# Fitting a minibinder to a Bacillaceae thioesterase family protein

How can a small protein cover a hydrophobic patch while also satisfying the charges and backbone polar groups around it? This site on a thioesterase family protein from Bacillaceae poses that problem: its strands expose valine, isoleucine and phenylalanine beside lysine, arginine and glutamate.

Target sequence: MQTTTEIIVQEVDLDYLGHVNYNKYIAYLEQGVGDWYDGVGVSHAYLAENKIGTVLVKLEVSYLKEARLGDLLRVVTTPSKVGTKSFVMRQEIYNQRDELITESTKIFVMFNISSRKSTPVIEQIRSGFVDED

Starting binder, 93 residues: DDDENGIFVLAVQNLETGAVGFLLLDNISYDRAMRLFDDDDLLNDIARAAMANASDIGPSVLDGIEEDFDAVAEKTVEHDGVTYLVTLFRMRN

Folding the sequences together gives this model.
């Protein structure tokens, strides 16, 4: 399952040169992951109630083009690979001209918060990597 | 197919403390990953970068990685009197 998160670049997102602050690209990507989790039925409440965590092992981000005030950005979040205890998400940010401005890869490991041990990927997340539509 | 790009993780463990740090090597060939791993000077720089994000849950994260990735190379490095175990992992299909 692929999701798209729409963002309009705000003035608060800009640095002193009028460019989008580097940290805001990371925040846009995080919002995309959150929307993807919502799409597979994984809320913060669900994770907390079930003692489930996802730990970001590592983030790789490439900044290819600048975003500017008032740009309409599309954060596309795509499941890439799922293992027994880990999964990989790819993300791309496009502007209103369909230019790729940012790409990212994230690796997550599933955890039980109480035991602090890695656990199998939950079925809701796994279902996002399967063609059930 | 051996030249196909894949997803690699470099795991660095401080053998004195047990702390583990990671570096992602995405969209890279096996040959390129191994050339990085075989370059001691570059590997030392990368090991320092990986340890900068080490955490107490690192060993548990490593267990999860070992479930889904194959260890394709491993060696020890020493830096400032501390021995690190460096493992190159490749994600399985």
């Amino acid at each position: 399952m692929q999701t798209t998160t729409e963002i309009i670049v705000q003035e608060v997102d800009l640095d002193y040169l009028g460019h989008v602050n580097y940290n805001k690209y990371i925040a846009y990507l995080e919002q995309g992951v959150g929307d993807w989790y919502d799409g597979v039925g994984v809320s913060h409440a669900y994770l907390a109630e079930n003692k489930i965590g996802t730990v970001l092992v590592k983030l790789e981000v490439s900044y290819l083009k600048e975003a500017r005030l008032g740009d309409l950005l599309r954060v596309v979040t795509t499941p890439s690979k799922v293992g027994t205890k880990s999964f990989v998400m790819r993300q791309e940010i496009y502007n209103q001209r369909d230019e790729l401005i940012t790409e990212s890869t994230k690796i997550f490991v599933m955890f039980n918060i109480s035991s602090r041990k890695s656990t199998p990927v939950i079925e809701q997340i796994r279902s996002g990597f399967v063609d059930e539509d | 197919d051996d030249d196909e790009n894949g997803i690699f993780v470099l795991a660095v463990q401080n053998l004195e403390t047990g702390a583990v740090g990671f570096l992602l090597l995405d969209n890279i060939s096996y040959d390129r990953a191994m050339r990085l791993f075989d370059d001691d000077d570059l590997l030392n720089d990368i090991a320092r970068a990986a340890m900068a994000n080490a955490s107490d849950i690192g060993p548990s994260v490593l267990d999860g990685i070992e479930e889904d990735f194959d260890a394709v190379a491993e060696k020890t490095v020493e830096h400032d009197g501390v021995t690190y175990l460096v493992t190159l992992f490749r994600m399985r299909n």

Every structure here, and every verdict on whether binding strengthens, weakens or holds steady, comes from computation rather than measurement.

Initially, the binder's third helix lays I57, V61 and I65 across target V55, V57 and V109, while binder D68 meets the target's G83–S86 segment. Each round alters the parent, meaning the best design so far, and changes carry forward only when the variant becomes the new parent.

## Round 1: I7Y + L24Y + D68A

What do two tyrosines and an alanine do to the starting design?

The variant underperforms badly in silico, with no reliable placement on the target. In the parent, binder I7 touches target V88, binder L24 lies against target K58, T105 and I107, and binder D68 hydrogen-bonds to target T84–S86. Alanine cannot make those side-chain bonds and the tyrosines may crowd their neighbours, but the effects cannot be separated.

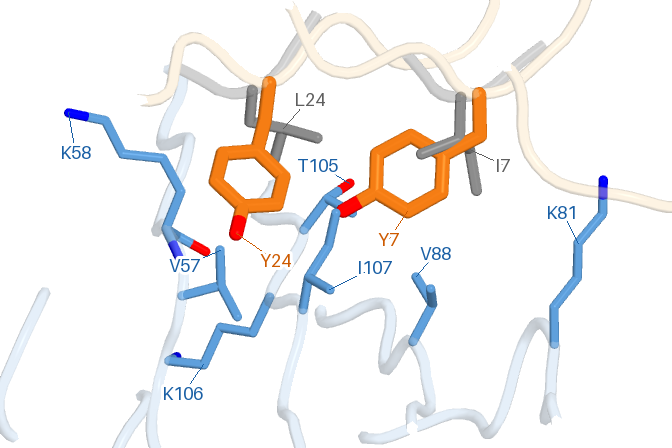
L24Y and I7Y laid onto the parent's pose, with old side chains gray, new ones orange and target residues, including K58, V88 and I107, blue. Each close-up shows one of several predicted models, with close polar atoms joined by dashes; only those that persist from model to model count as bonds in the text.

## Round 2: L24F

How does phenylalanine fare in place of this loop leucine?

L24F is predicted to be very harmful. No convincing complex emerges, suggesting that the space leucine occupies beside target K58, T105 and I107 cannot accommodate an aromatic ring.

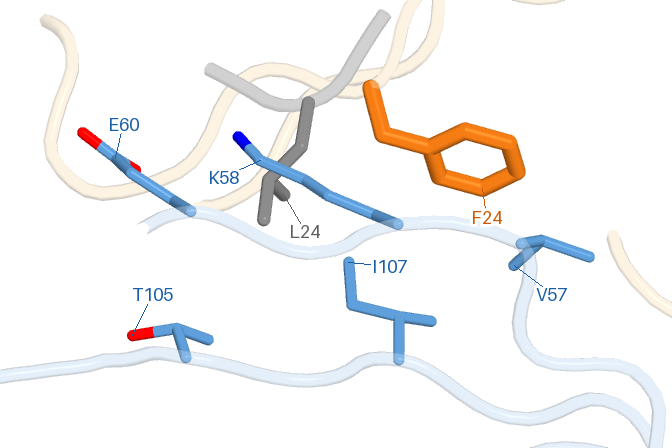
L24F beside target K58, T105 and I107.

## Round 3: L24P

And proline at the same position?

The modelled interface improves, making L24P the new parent. Proline keeps only the contact with target K58, and binder D26 gives up target R90 and T105. In exchange, binder I7 reaches target I107, and binder F8 and S60 gain backbone hydrogen bonds to target K58 and S118, respectively. A compact, rigid residue may let the whole binder seat differently.

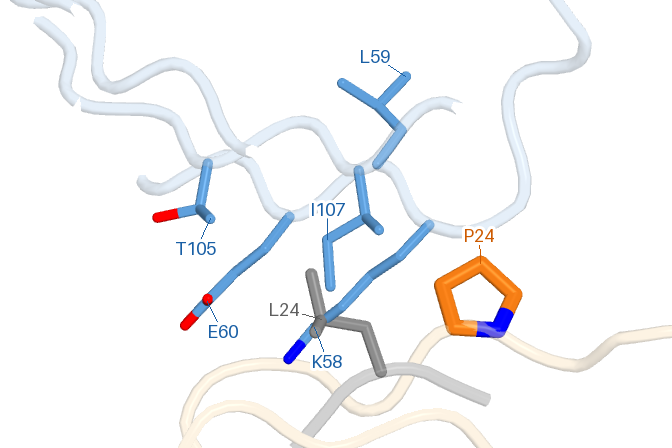
L24P with target K58, E60, T105 and I107.

## Round 4: L25F + N44R + N93D

What follows from changing a loop, the second helix and the C-terminus together?

This variant is a better predicted binder, and all three changes are kept. Binder residue 93 trades a hydrogen bond to target K81 for a salt bridge. Binder residue 25 only grazes the target before and after, and residue 44 has no lasting contact. The charge pair is the likeliest contributor, though it is not tested alone.

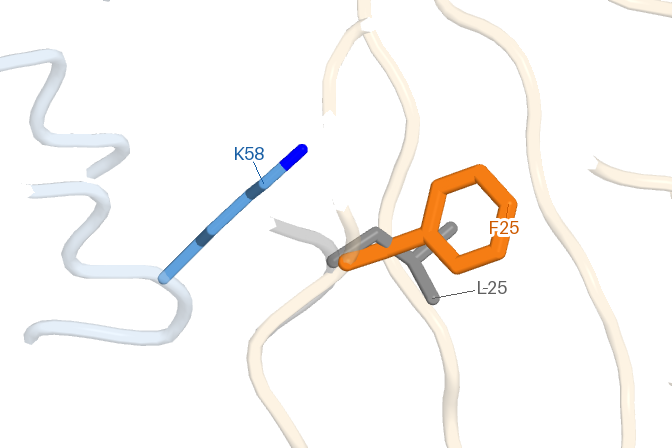
L25F near target K58.

## Round 5: F8Y + D26K

What happens when the first strand gains a hydroxyl and a loop charge is reversed?

The pair underperforms in silico and is dropped. Binder residue 8 keeps its backbone hydrogen bond to target K58, and residue 26 still just brushes target E60, forming no salt bridge. The contacts leave the decline unexplained.

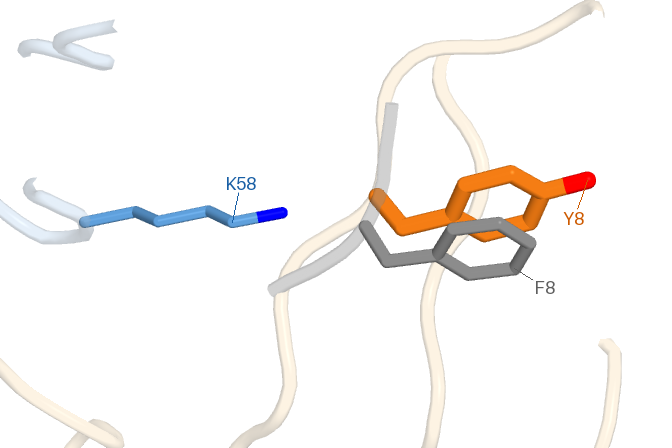
F8Y beside target K58.

## Round 6: F25W + V61I

Does enlarging two hydrophobic side chains make a difference?

The changes are predicted to be harmless but bring no clear gain, so the parent stays. Binder W25 reaches target L59, and binder N27 gains a hydrogen bond to the backbone of target V61. In the binder's third helix, I61 covers target V55, V109 and F111 just as valine does.

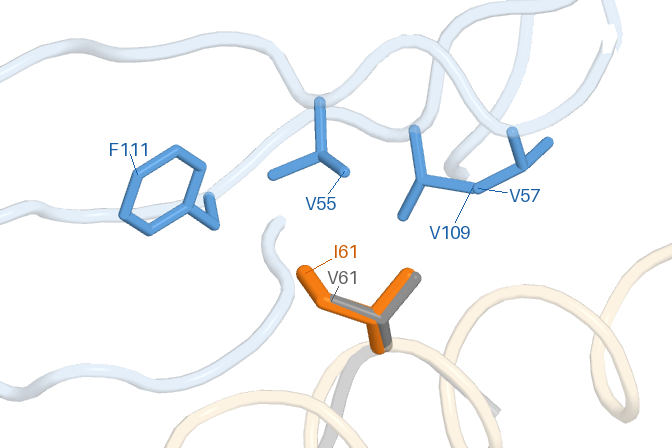
V61I among target V55, V57, V109 and F111.

## Round 7: D26P

How does the loop respond to a second proline?

The modelled interface deteriorates, and D26P is discarded. Where aspartate hardly meets target E60, proline rests against E60 and T105, and packing grows elsewhere too. However, binder F8 loses its backbone bond to target K58, and binder V9 leaves target I107. Those first-strand contacts may be worth more than the added packing.

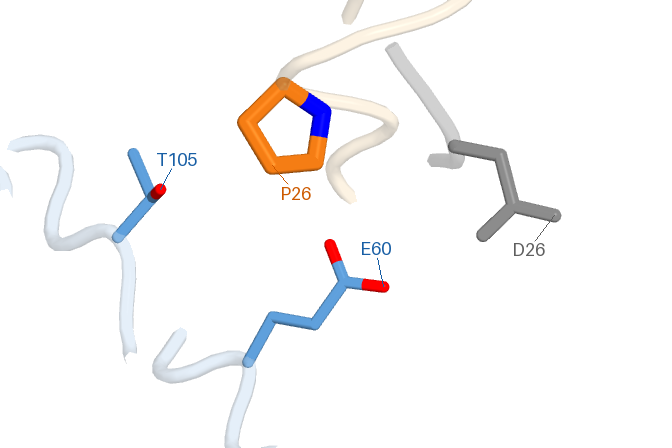
D26P near target E60 and T105, with the parent laid onto the new pose.

## Round 8: V61W + M91Q

What comes of tryptophan in the third helix and glutamine in the last strand?

The result is a far poorer predicted binder, with no dependable bound arrangement. Tryptophan may overfill the space against target V55, V109 and F111, which accepts valine or isoleucine. Glutamine also puts a polar amide where methionine lies against target K81 and V88. Either change could be responsible.

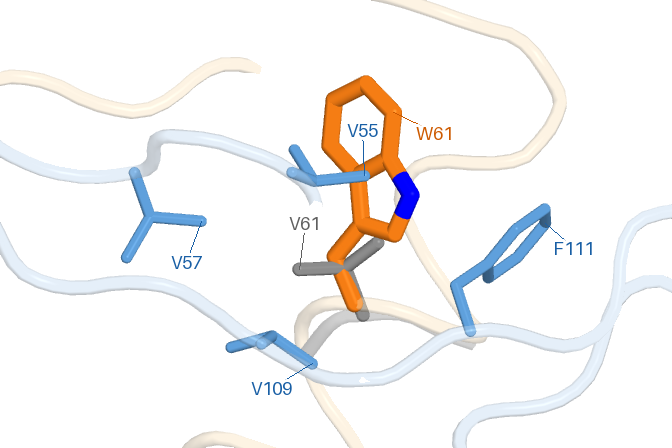
V61W with target V55, V57, V109 and F111.

## Round 9: D26G + D68A

What is the effect of removing two carboxylates?

It is predicted to be severely harmful, and the binder's position becomes uncertain. Binder D26 has little contact to lose, whereas D68 hydrogen-bonds to the backbone of target T84, K85 and S86. Carboxylates suit such runs of backbone amides, making D68A the main suspect, although glycine could also loosen the binder's loop.

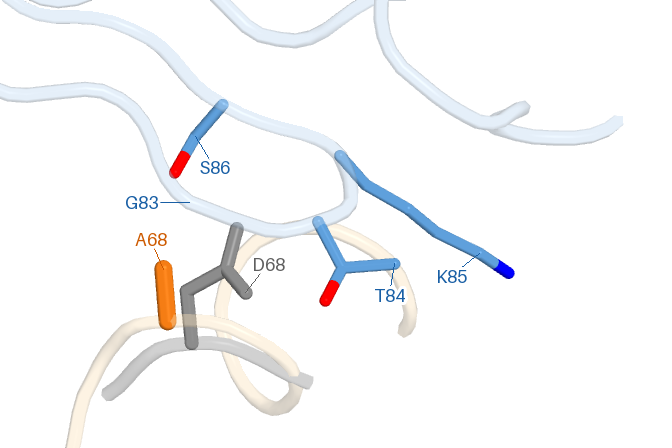
D68A laid onto the parent's pose beside target G83, T84, K85 and S86.

## Round 10: L23R

How does arginine compare with leucine at this loop position?

L23R underperforms the parent in silico. Leucine has no persistent target contact, while arginine lies against target K58, bringing positive charges together. Binder F8 loses its bond to that lysine, and binder I7 and V9 leave target I107. Repulsion may be displacing the first strand.

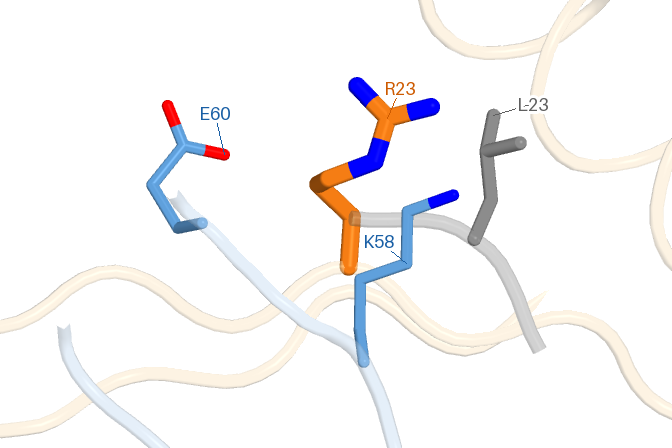
L23R near target K58 and E60.

## Round 11: D26A + I65F

What if a loop residue shrinks while a helix residue grows?

The modelled interface deteriorates sharply, leaving no trustworthy pose. Binder I65 sits against target V109 in the parent, and phenylalanine may be too bulky there. A contribution from D26A cannot be excluded.

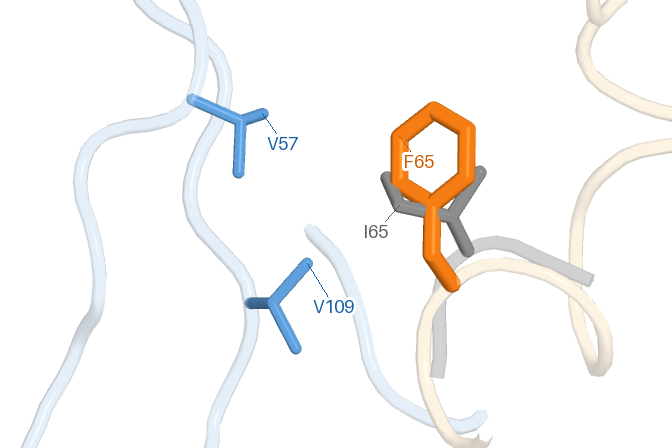
I65F beside target V57 and V109.

## Round 12: D2P + N53S

Do changes near the N-terminus and in the second helix matter?

Together they are predicted to be helpful, and the variant becomes the parent. Neither position steadily touches the target, before or after. Yet binder F25 now meets target I26, binder D26 forms a backbone-to-backbone hydrogen bond with target L59, and binder N27 bonds to the backbone of target V61. Binder I65 leaves target V109. Closer loop pairing may explain the gain, but how these changes produce it is unclear.

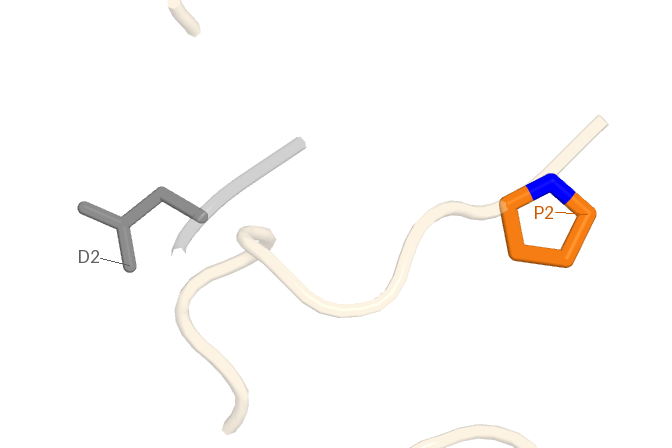
D2P with the parent laid onto the new pose and no target residue near enough to draw.

## Round 13: D26P

How does proline at binder position 26 fare in this parent?

It makes a much poorer predicted binder. Aspartate lies against target K58 and pairs with the backbone of target L59, whereas proline only skims target K58 and E60. Binder F25 also loses target I26 and L59. Proline restricts the backbone and lacks an amide hydrogen, which plausibly costs more now that this residue pairs with the target.

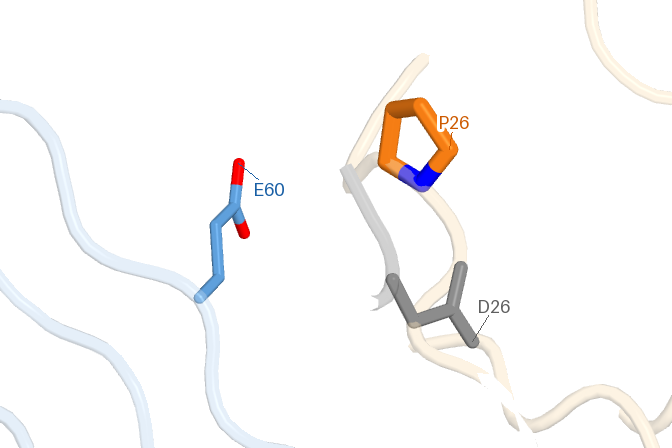
D26P near target E60, with the parent superimposed on the new pose.

## Round 14: D93Y

What does tyrosine do at the binder's C-terminus?

D93Y underperforms by a wide margin in silico. Tyrosine contacts target K81, V82 and G83 and hydrogen-bonds to target S86, but the salt bridge to K81 disappears. Binder I7, V9 and D26 also lose packing. The ring's new contacts apparently cannot repay those losses.

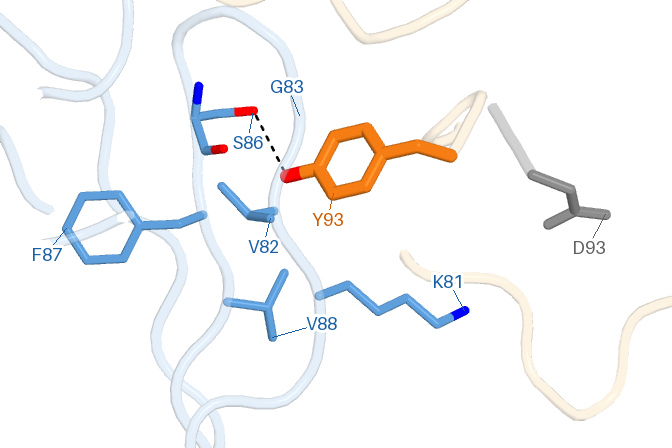
D93Y with target K81, V82, G83 and S86.

## Round 15: L23R + S29T + A49E

What results from adding two opposite charges and a threonine?

The combination is predicted to be strongly harmful. Two previously unengaged positions form salt bridges, binder R23 with target E60 and binder E49 with target K58, while binder residue 29 stays out of steady contact. Meanwhile, binder I7, F8 and V9 lose their respective holds on target I107, K58 and V57. The salt bridges seem a poor trade for that strand's fit.

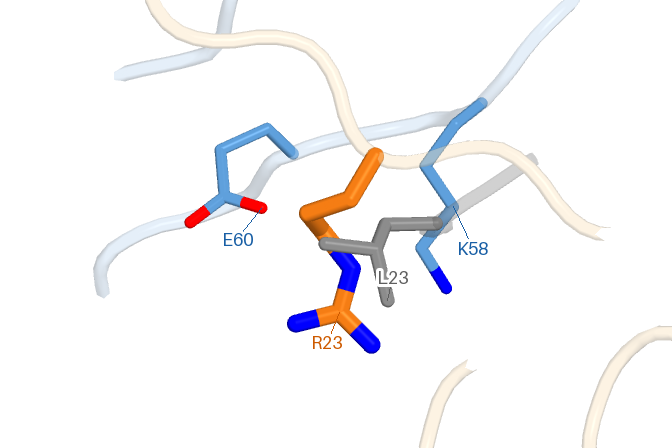
L23R beside target K58 and E60, with the parent laid onto the new pose.

## Round 16: L23R

What does the arginine do alone in this parent?

The modelled interface deteriorates greatly. Unlike leucine, binder R23 presses against the like-charged target K58, and the same first-strand contacts vanish as in round 15. Since they disappear there even with arginine in a salt bridge, repulsion is probably only part of the story. Drawing residue 23 into the interface may itself shift the binder.

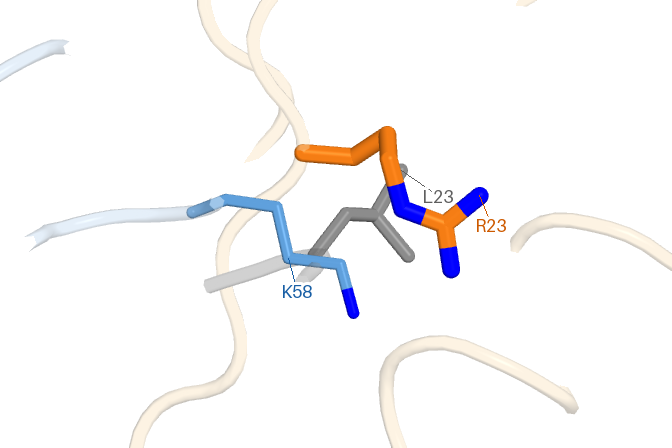
L23R near target K58, with the parent superimposed on the new pose.

## Round 17: D26P + S29T + A49E

How does the loop proline behave alongside threonine and glutamate?

This variant is a far poorer predicted binder than the parent. Binder residues 29 and 49 still make no stable target contact. Binder P26 forfeits the backbone pairing with target L59, and F25 loses target I26 and L59, despite new hydrogen bonds from the loop to target K58. Round 13 suggests that proline alone could account for the decline.

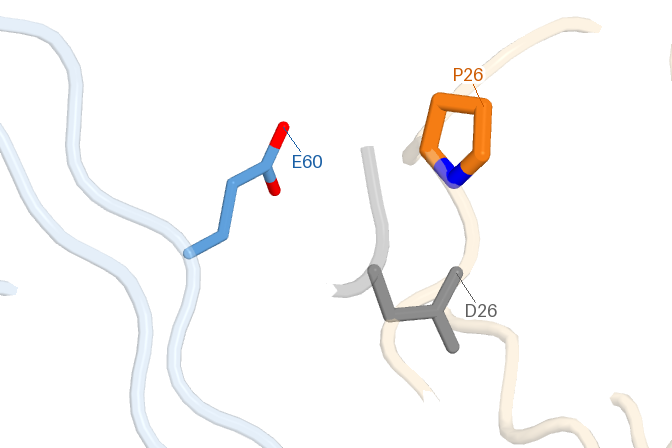
D26P beside target E60, with the parent laid onto the new pose.

## The resulting design

The best design is the one from round 12, carrying D2P + L24P + L25F + N44R + N53S + N93D. It far outperforms the starting binder in silico, and its interface is modelled with confidence.

Final sequence: DPDENGIFVLAVQNLETGAVGFLPFDNISYDRAMRLFDDDDLLRDIARAAMASASDIGPSVLDGIEEDFDAVAEKTVEHDGVTYLVTLFRMRD

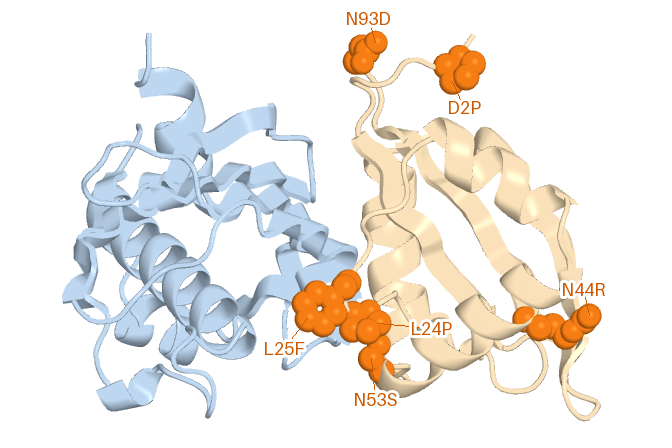
The final complex, with the target pale blue, the binder pale orange and side chains that differ from the start as orange spheres.

## What does this target want from a binder?

The predictions favor moderately sized hydrophobic side chains over the target's strands. Binder I7, V9, I65 and M91 together cover target V57, V88 and I107, and valine or isoleucine at binder position 61 fits target V55, V109 and F111.

Around that patch, they favor backbone hydrogen bonds, from binder F8, D26 and N27 to target K58, L59 and V61, and from binder S60 and G64 to target S118. The binder's loop does best with proline at 24, an aromatic residue at 25 and a backbone free to pair at 26. Aspartate suits binder position 68, facing target T84–S86, and position 93, facing target K81, though the evidence for 68 comes from combined changes.

In the binder, the predictions argue against arginine at 23, an aromatic ring at 24, proline at 26 and tyrosine at 93, and less certainly against aromatics at 61 and 65. Above all, they favor keeping the binder's first strand seated: variants that gain packing or salt bridges at its expense are consistently poorer predicted binders.